# Fitting a Nanobody to a Mixed Greasy and Charged Patch on RsfS

The target was ribosomal silencing factor RsfS from the Terrabacteria group, a protein that keeps ribosomal subunits from joining. The site posed a chemical problem: greasy and aromatic side chains lay beside acidic ones, with histidines between them. A binder had to cover the nonpolar surface without stranding charge, and had to place its own charges where they found partners.

The binder was a nanobody, a single antibody domain that makes most of its contacts through three loops, CDR1 to CDR3. Everything below is computed, not measured: a structure prediction model supplied the poses, and its confidence in each interface stood in for any change in binding.

Target sequence: MFTRNVYNLNMSKSTILENYARMVTDIASENLGEEIVLLDTGEISLFSEFSILITGQTDRHLESLSQKIMREMKKSGNKIHHKEGSGKTGWILLDYFGLSVHILLDEKRNNYDLESLWSSAKEIVRIH

Starting nanobody: QVQLVESGGGLVQAGDSLRLSCAASGRTSGLDGMGWFRQAPGKERERVASIRLDTGSTDYADSVKGRFTISRDNAKRTLYLQMNTLKPEDTAVYYCAASIFGFIGYWGQGTQVTVSS

Residues are numbered sequentially along each chain. In the starting model, the binder's CDR3 carried Phe101 against the target's Glu84, Trp91 and Leu93, and Phe103 into a pocket that included Ile44, Trp118 and Leu117. Ile104 paired backbone to backbone with target Ile44. In CDR2, Arg52 lay on Phe47 and His82 and formed a salt bridge with Asp95. CDR1's Asp32 sat near Glu84, a like charge.

Each variant below was built on the current lead, the best design up to that point.

## 1. Arg52Phe

This CDR2 swap was predicted to bind far better than the starting design, and it became the current lead. Arg52 had rested on the target's Phe47 and His82 while pairing with Asp95. Phe52 gave up that salt bridge but covered Phe47, His81, His82 and Asp95. The broader aromatic contact may have outweighed the lost charge pairing.

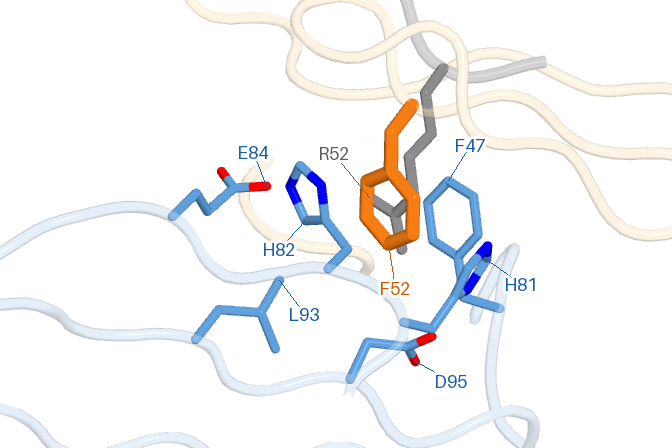
Arg52Phe in close-up, with the old side chain in gray, the new one in orange, and target residues including Phe47, His81, His82 and Asp95 in blue. These views use one predicted model apiece and draw its polar contacts as dashes; the text follows the consensus of the predictions, so the two can differ.

## 2. Thr58Met, Phe101Met and Ile104Val

Together, these swaps in CDR2 and CDR3 improved predicted binding, and the variant became the current lead. Met58's backbone gained a hydrogen bond to target His81. Met101 kept contact with Glu84 and Trp91 but lost Leu93, while Val104 kept its backbone pairing with Ile44 and touched less around it. Flexible methionine may simply have suited the Trp91 surface, but the three effects cannot be separated.

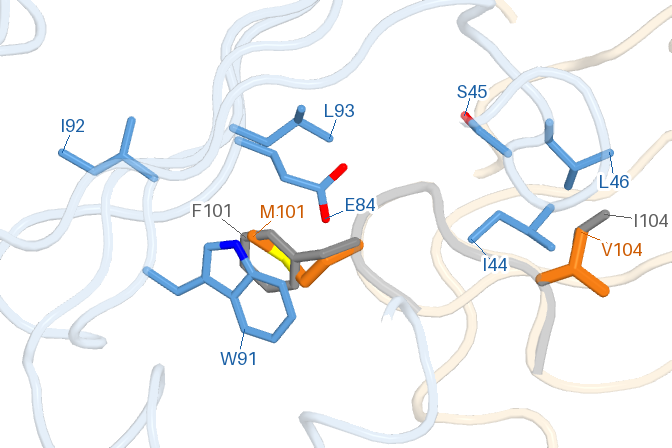
Phe101Met and Ile104Val in close-up, with target residues including Ile44, Leu46, Glu84 and Trp91.

## 3. Phe52Arg, Met101Ser and Phe103Tyr

Computed binding went down sharply, so the current lead stayed. Arg52 regained its salt bridge with Asp95 but lost the histidines. Ser101 left Glu84 and Trp91, and Tyr103 hydrogen-bonded to Ser51 and His102 while losing Trp91 and Leu117. The whole pose also shifted. Small, polar serine probably could not replace methionine's nonpolar contact, though no single swap can be blamed.

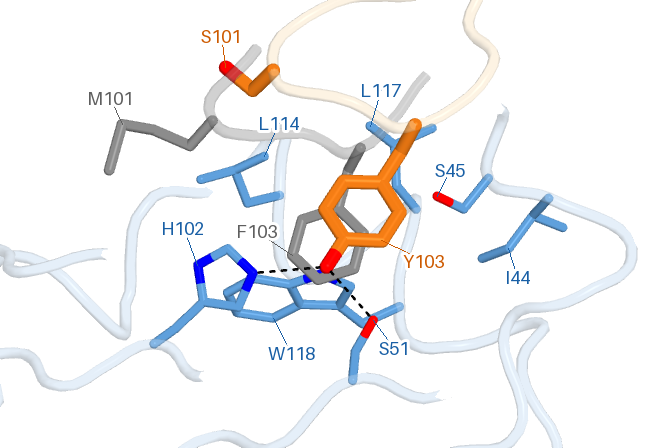
Phe103Tyr and Met101Ser in close-up, with target residues including Ser51, His102, Leu117 and Trp118.

## 4. Ser99Tyr

This single CDR3 swap was predicted to be strongly harmful, and the current lead was kept. Ser99 had sat against the target's Leu46. With Tyr99, the model no longer settled on a trustworthy pose, so there were no new contacts to read. Tyrosine is far bulkier than serine, and there may have been no room for it.

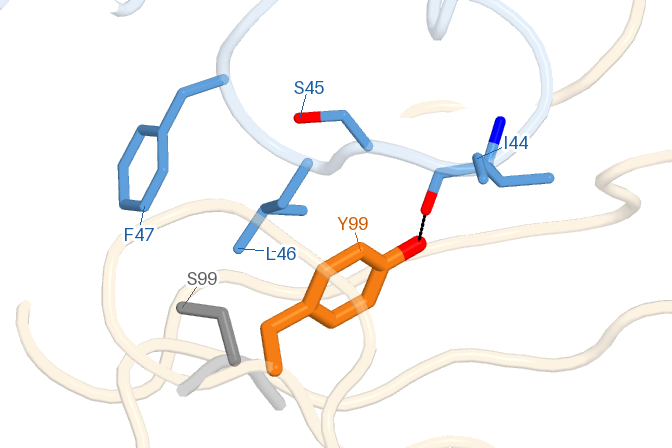
Ser99Tyr in close-up, with target residues Ile44, Ser45, Leu46 and Phe47.

## 5. Met34Lys, Phe52Arg and Ser57Phe

This variant was predicted to bind more tightly, by a plain margin, and became the current lead. Lys34, in CDR1, made as little contact as Met34 had. In CDR2, Arg52 lay on Phe47 and His82 and now formed salt bridges with both Glu84 and Asp95, while Phe57 covered His81 and Phe97. One reading is that Phe57 supplied aromatic contact while Arg52 answered the acids, but the swaps were not tested apart.

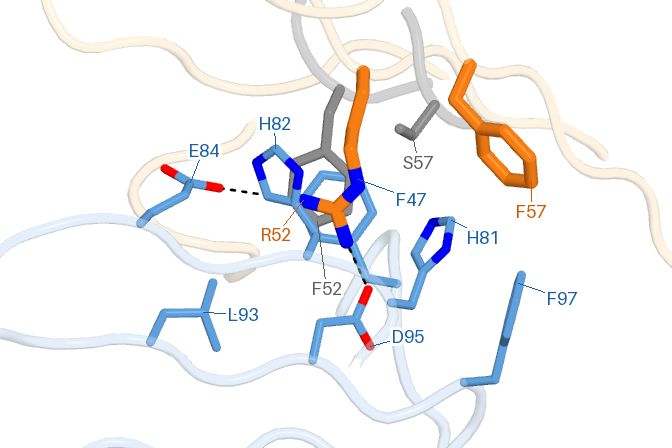
Phe52Arg and Ser57Phe in close-up, with target residues including His81, Glu84, Asp95 and Phe97.

## 6. Asp32Leu

Predicted binding was greatly reduced, and the current lead stayed in place. Asp32, in CDR1, had touched the target's Phe47 and Glu84, despite carrying the same charge as Glu84. Removing that charge might have been expected to help, yet the model found no reliable pose for Leu32. The contacts do not explain why.

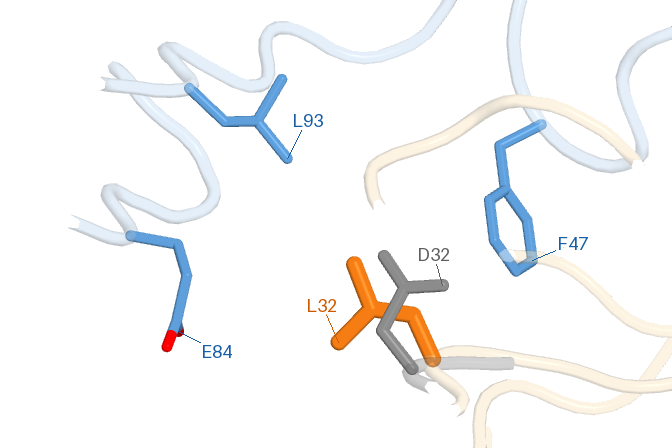
Asp32Leu in close-up, with target residues Phe47, Glu84 and Leu93.

## 7. Arg52Tyr, Phe57Tyr and Phe103Pro

The combination was predicted to bind much worse, leaving the current lead unchanged. Tyr52 traded the two salt bridges for a hydrogen bond to Asp95, and Tyr57 still covered His81 and Phe97. Pro103 kept Ile44, Leu117 and Trp118 but lost Ser51, Leu53, Trp91 and His102. Proline is smaller than phenylalanine and not aromatic, so it probably filled the pocket less well, though Tyr52 may have contributed.

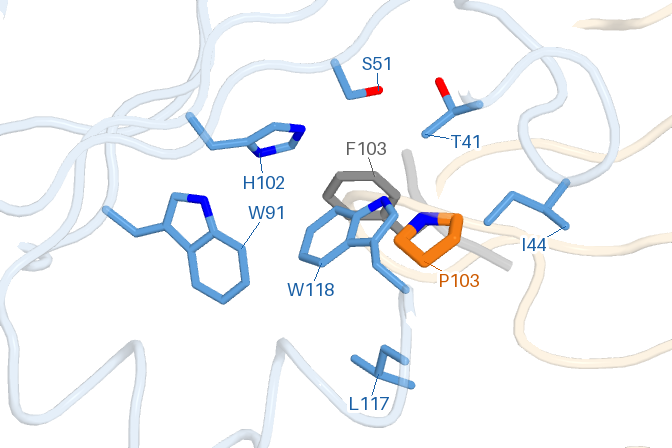
Phe103Pro in close-up, with target residues including Ile44, Trp91, His102 and Trp118.

## 8. Phe57His, Met101Phe and Gly102Ala

With these three swaps, computed binding fell a long way, and the current lead held. His57 touched the same residues as Phe57. Phe101 kept Trp91 but lost Glu84. Ala102 retained its backbone hydrogen bond to Ser45 but lost the backbone pairing with Leu46. Even one added methyl group may have disturbed that tight spot, but the cause remains shared among the three.

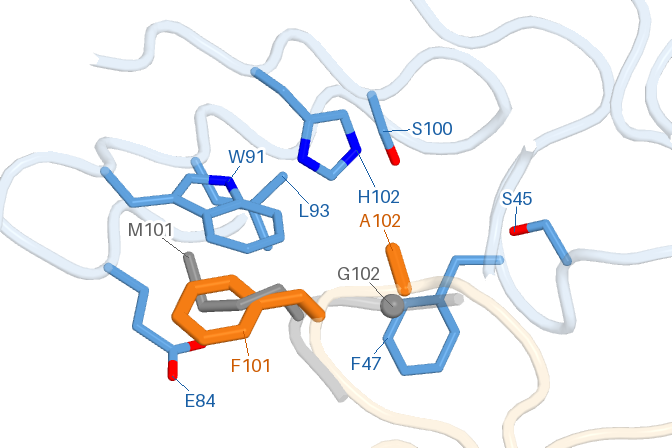
Gly102Ala and Met101Phe in close-up, with target residues including Ser45, Phe47, Glu84 and Trp91.

## 9. Met101Thr

On its own, this CDR3 swap was predicted to bind worse, a plain loss rather than a large one, and it was not carried forward. Thr101 still met Trp91 but no longer Glu84. Nearby, Arg52 lost its salt bridge with Glu84, and Asp32 lost its contacts with Phe47 and Glu84. Threonine's shorter side chain probably offered too little nonpolar reach.

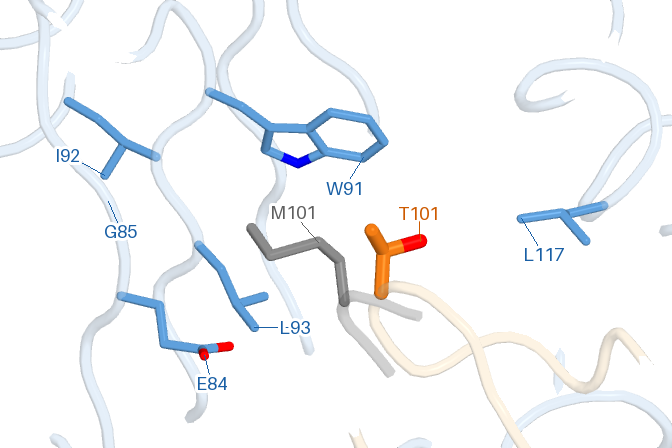
Met101Thr in close-up, with target residues including Glu84, Trp91 and Leu93.

## 10. Arg52Asn, Phe57Gln and Met101His

This variant was predicted to be very harmful, and the current lead remained. Asn52 kept only Phe47, giving up both salt bridges. Gln57 exchanged its aromatic contacts for a hydrogen bond to His81, and His101 met Trp91 and Leu114 instead of Glu84. Losing arginine's positive charge beside two acids is a likely part of the cost, but not a proven one.

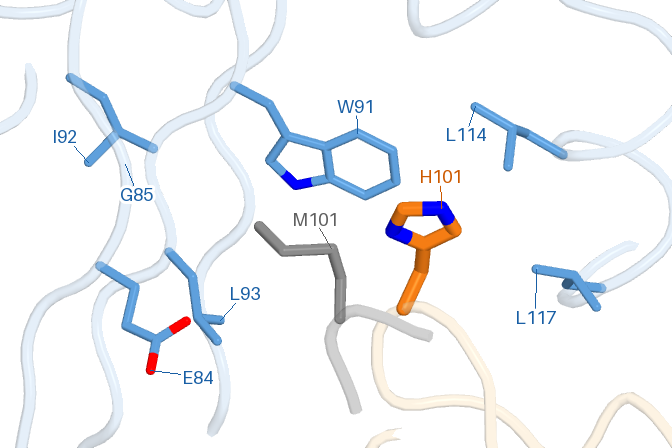
Met101His in close-up, with target residues including Glu84, Trp91 and Leu114.

## 11. Met101Phe, Phe103Tyr and Gly105Phe

Predicted binding was heavily reduced, so the current lead was retained. Phe101 held no steady contact with the target. Tyr103 gained hydrogen bonds to Ser51 and His102 but lost Leu53, Trp91 and Leu117, while Phe105 reached Asp113, Leu114 and Leu117. Tyrosine's added hydroxyl may have suited the largely nonpolar pocket poorly, though the other swaps confuse the picture.

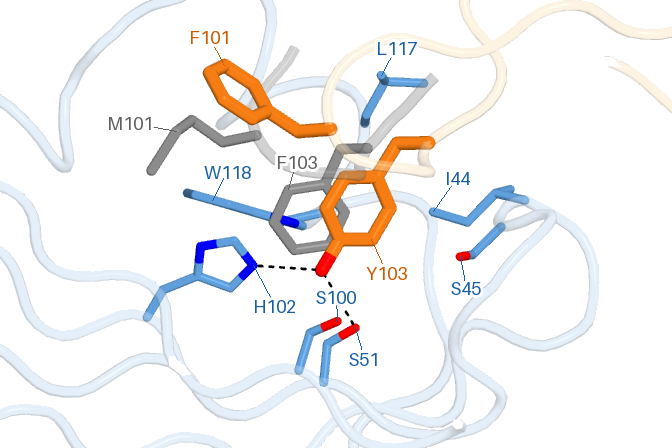
Phe103Tyr and Met101Phe in close-up, with target residues including Ser51, His102, Leu117 and Trp118.

## 12. Arg52Tyr, Thr55Arg and Val104Ala

The model expected far weaker binding here, and the current lead stood. Tyr52 covered Phe47, His82 and Leu93 and hydrogen-bonded to Asp95, but both salt bridges were gone. Arg55 lay on His82. Ala104 kept the backbone pairing with Ile44 without its side-chain contact, which fits alanine's smaller size. Which swap mattered most is unknown.

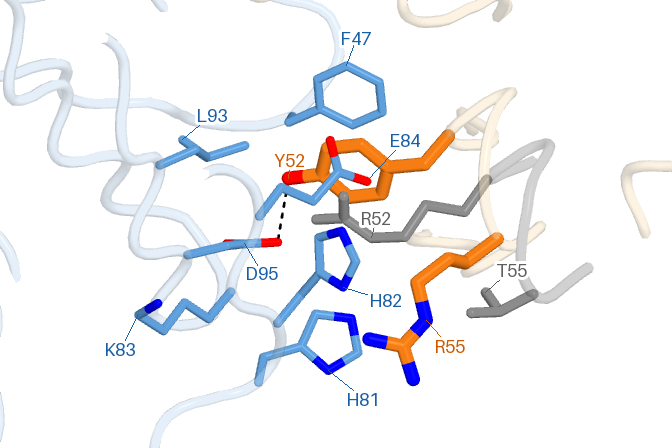
Arg52Tyr and Thr55Arg in close-up, with target residues including Phe47, His82, Glu84 and Asp95.

## 13. Gly33Phe, Gly35Asn and Met101Phe

These swaps were together predicted to be severely harmful, and the current lead was unchanged. The two CDR1 glycines had made only slight contact with the target, near Leu46 and Phe47. In the variant, none of the three new residues had a dependable placement. Side chains added where glycine had none may have crowded the interface.

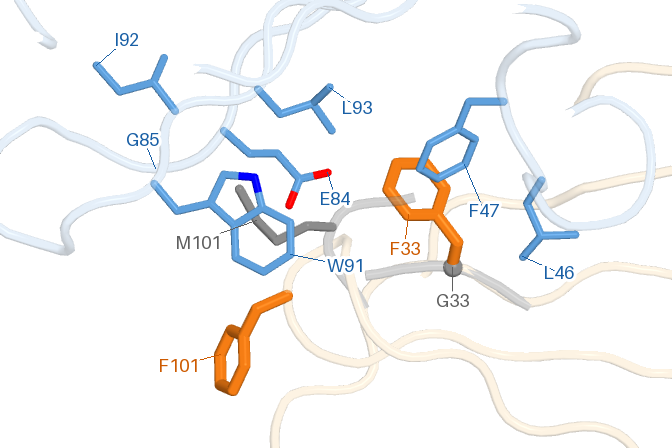
Met101Phe and Gly33Phe in close-up, with the variant laid onto the earlier design's pose, beside target residues including Leu46, Phe47, Glu84 and Trp91.

## 14. Phe57Leu, Ser99Tyr and Val104Ile

Computed binding dropped steeply, and the current lead was kept. Phe57 had covered His81 and Phe97, Ser99 had met Leu46, and Val104 had paired with Ile44. No trustworthy pose replaced these contacts. Tyr99's bulk is a reasonable suspect, since the same swap did badly alone, but Leu57 and Ile104 were not isolated.

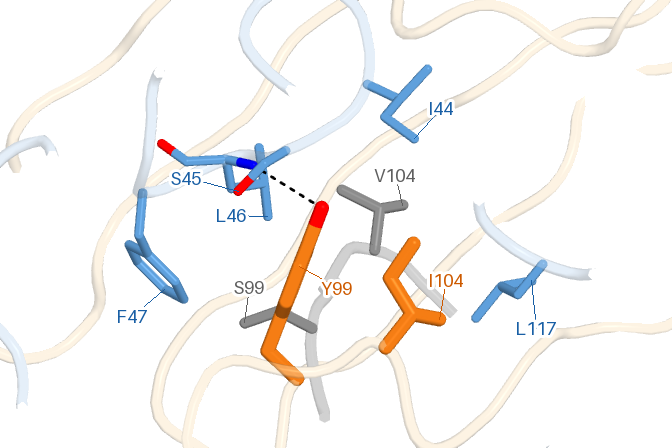
Ser99Tyr and Val104Ile in close-up, with target residues including Ile44, Leu46 and Phe47.

## 15. Val104Tyr

Alone, this CDR3 swap was predicted to bind far more weakly, and it was set aside. Val104 had joined its backbone to that of target Ile44 and rested its side chain there. The model could not place Tyr104 with confidence. A large aromatic ring probably did not fit where compact valine had.

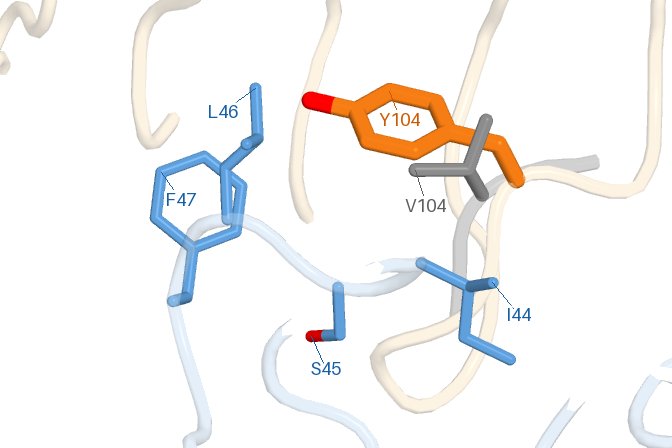
Val104Tyr in close-up, with target residues Ile44, Ser45, Leu46 and Phe47.

## The final design

The overall best was the variant with Met34Lys, Phe52Arg and Ser57Phe, built on the earlier gains at positions 58, 101 and 104. It was predicted to bind far better than the starting nanobody.

Final nanobody: QVQLVESGGGLVQAGDSLRLSCAASGRTSGLDGKGWFRQAPGKERERVASIRLDTGFMDYADSVKGRFTISRDNAKRTLYLQMNTLKPEDTAVYYCAASIMGFVGYWGQGTQVTVSS

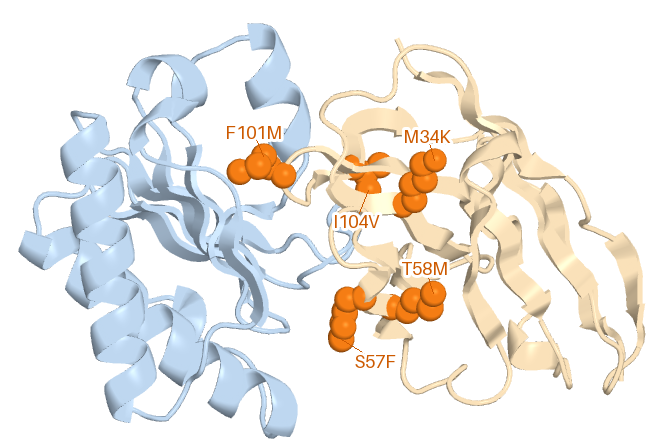
The whole final complex, with the target in pale blue, the binder in pale orange, and side chains that differ from the start shown as orange spheres.

## What this target wants from a binder

The predictions favor a CDR3 that is nonpolar and closely fitted. Position 103 favored phenylalanine in the pocket around Ile44, Leu117 and Trp118; tyrosine and proline fared badly, though always alongside other swaps. Position 101 favored methionine against Glu84 and Trp91. Threonine alone was worse, and serine, histidine and a return to phenylalanine appeared only in losing combinations. Position 99 favored small serine, and position 104 compact valine, whose backbone pairs with Ile44; tyrosine alone was strongly unfavorable at either. Gly102 is best left alone, with less certainty.

In CDR2, position 52 depended on its surroundings. Phenylalanine helped on its own early on, while arginine, which can pair with Glu84 and Asp95, belonged to the best design alongside Phe57. Tyrosine and asparagine at 52 appeared only in losing combinations. Position 57 seemed to favor phenylalanine over His81 and Phe97, but it was never tested alone.

In CDR1, the predictions favored keeping Asp32, for reasons the contacts leave unclear, and probably the glycines at 33 and 35. Above all, they advise against bulk at tight positions and against giving up nonpolar contact at Trp91.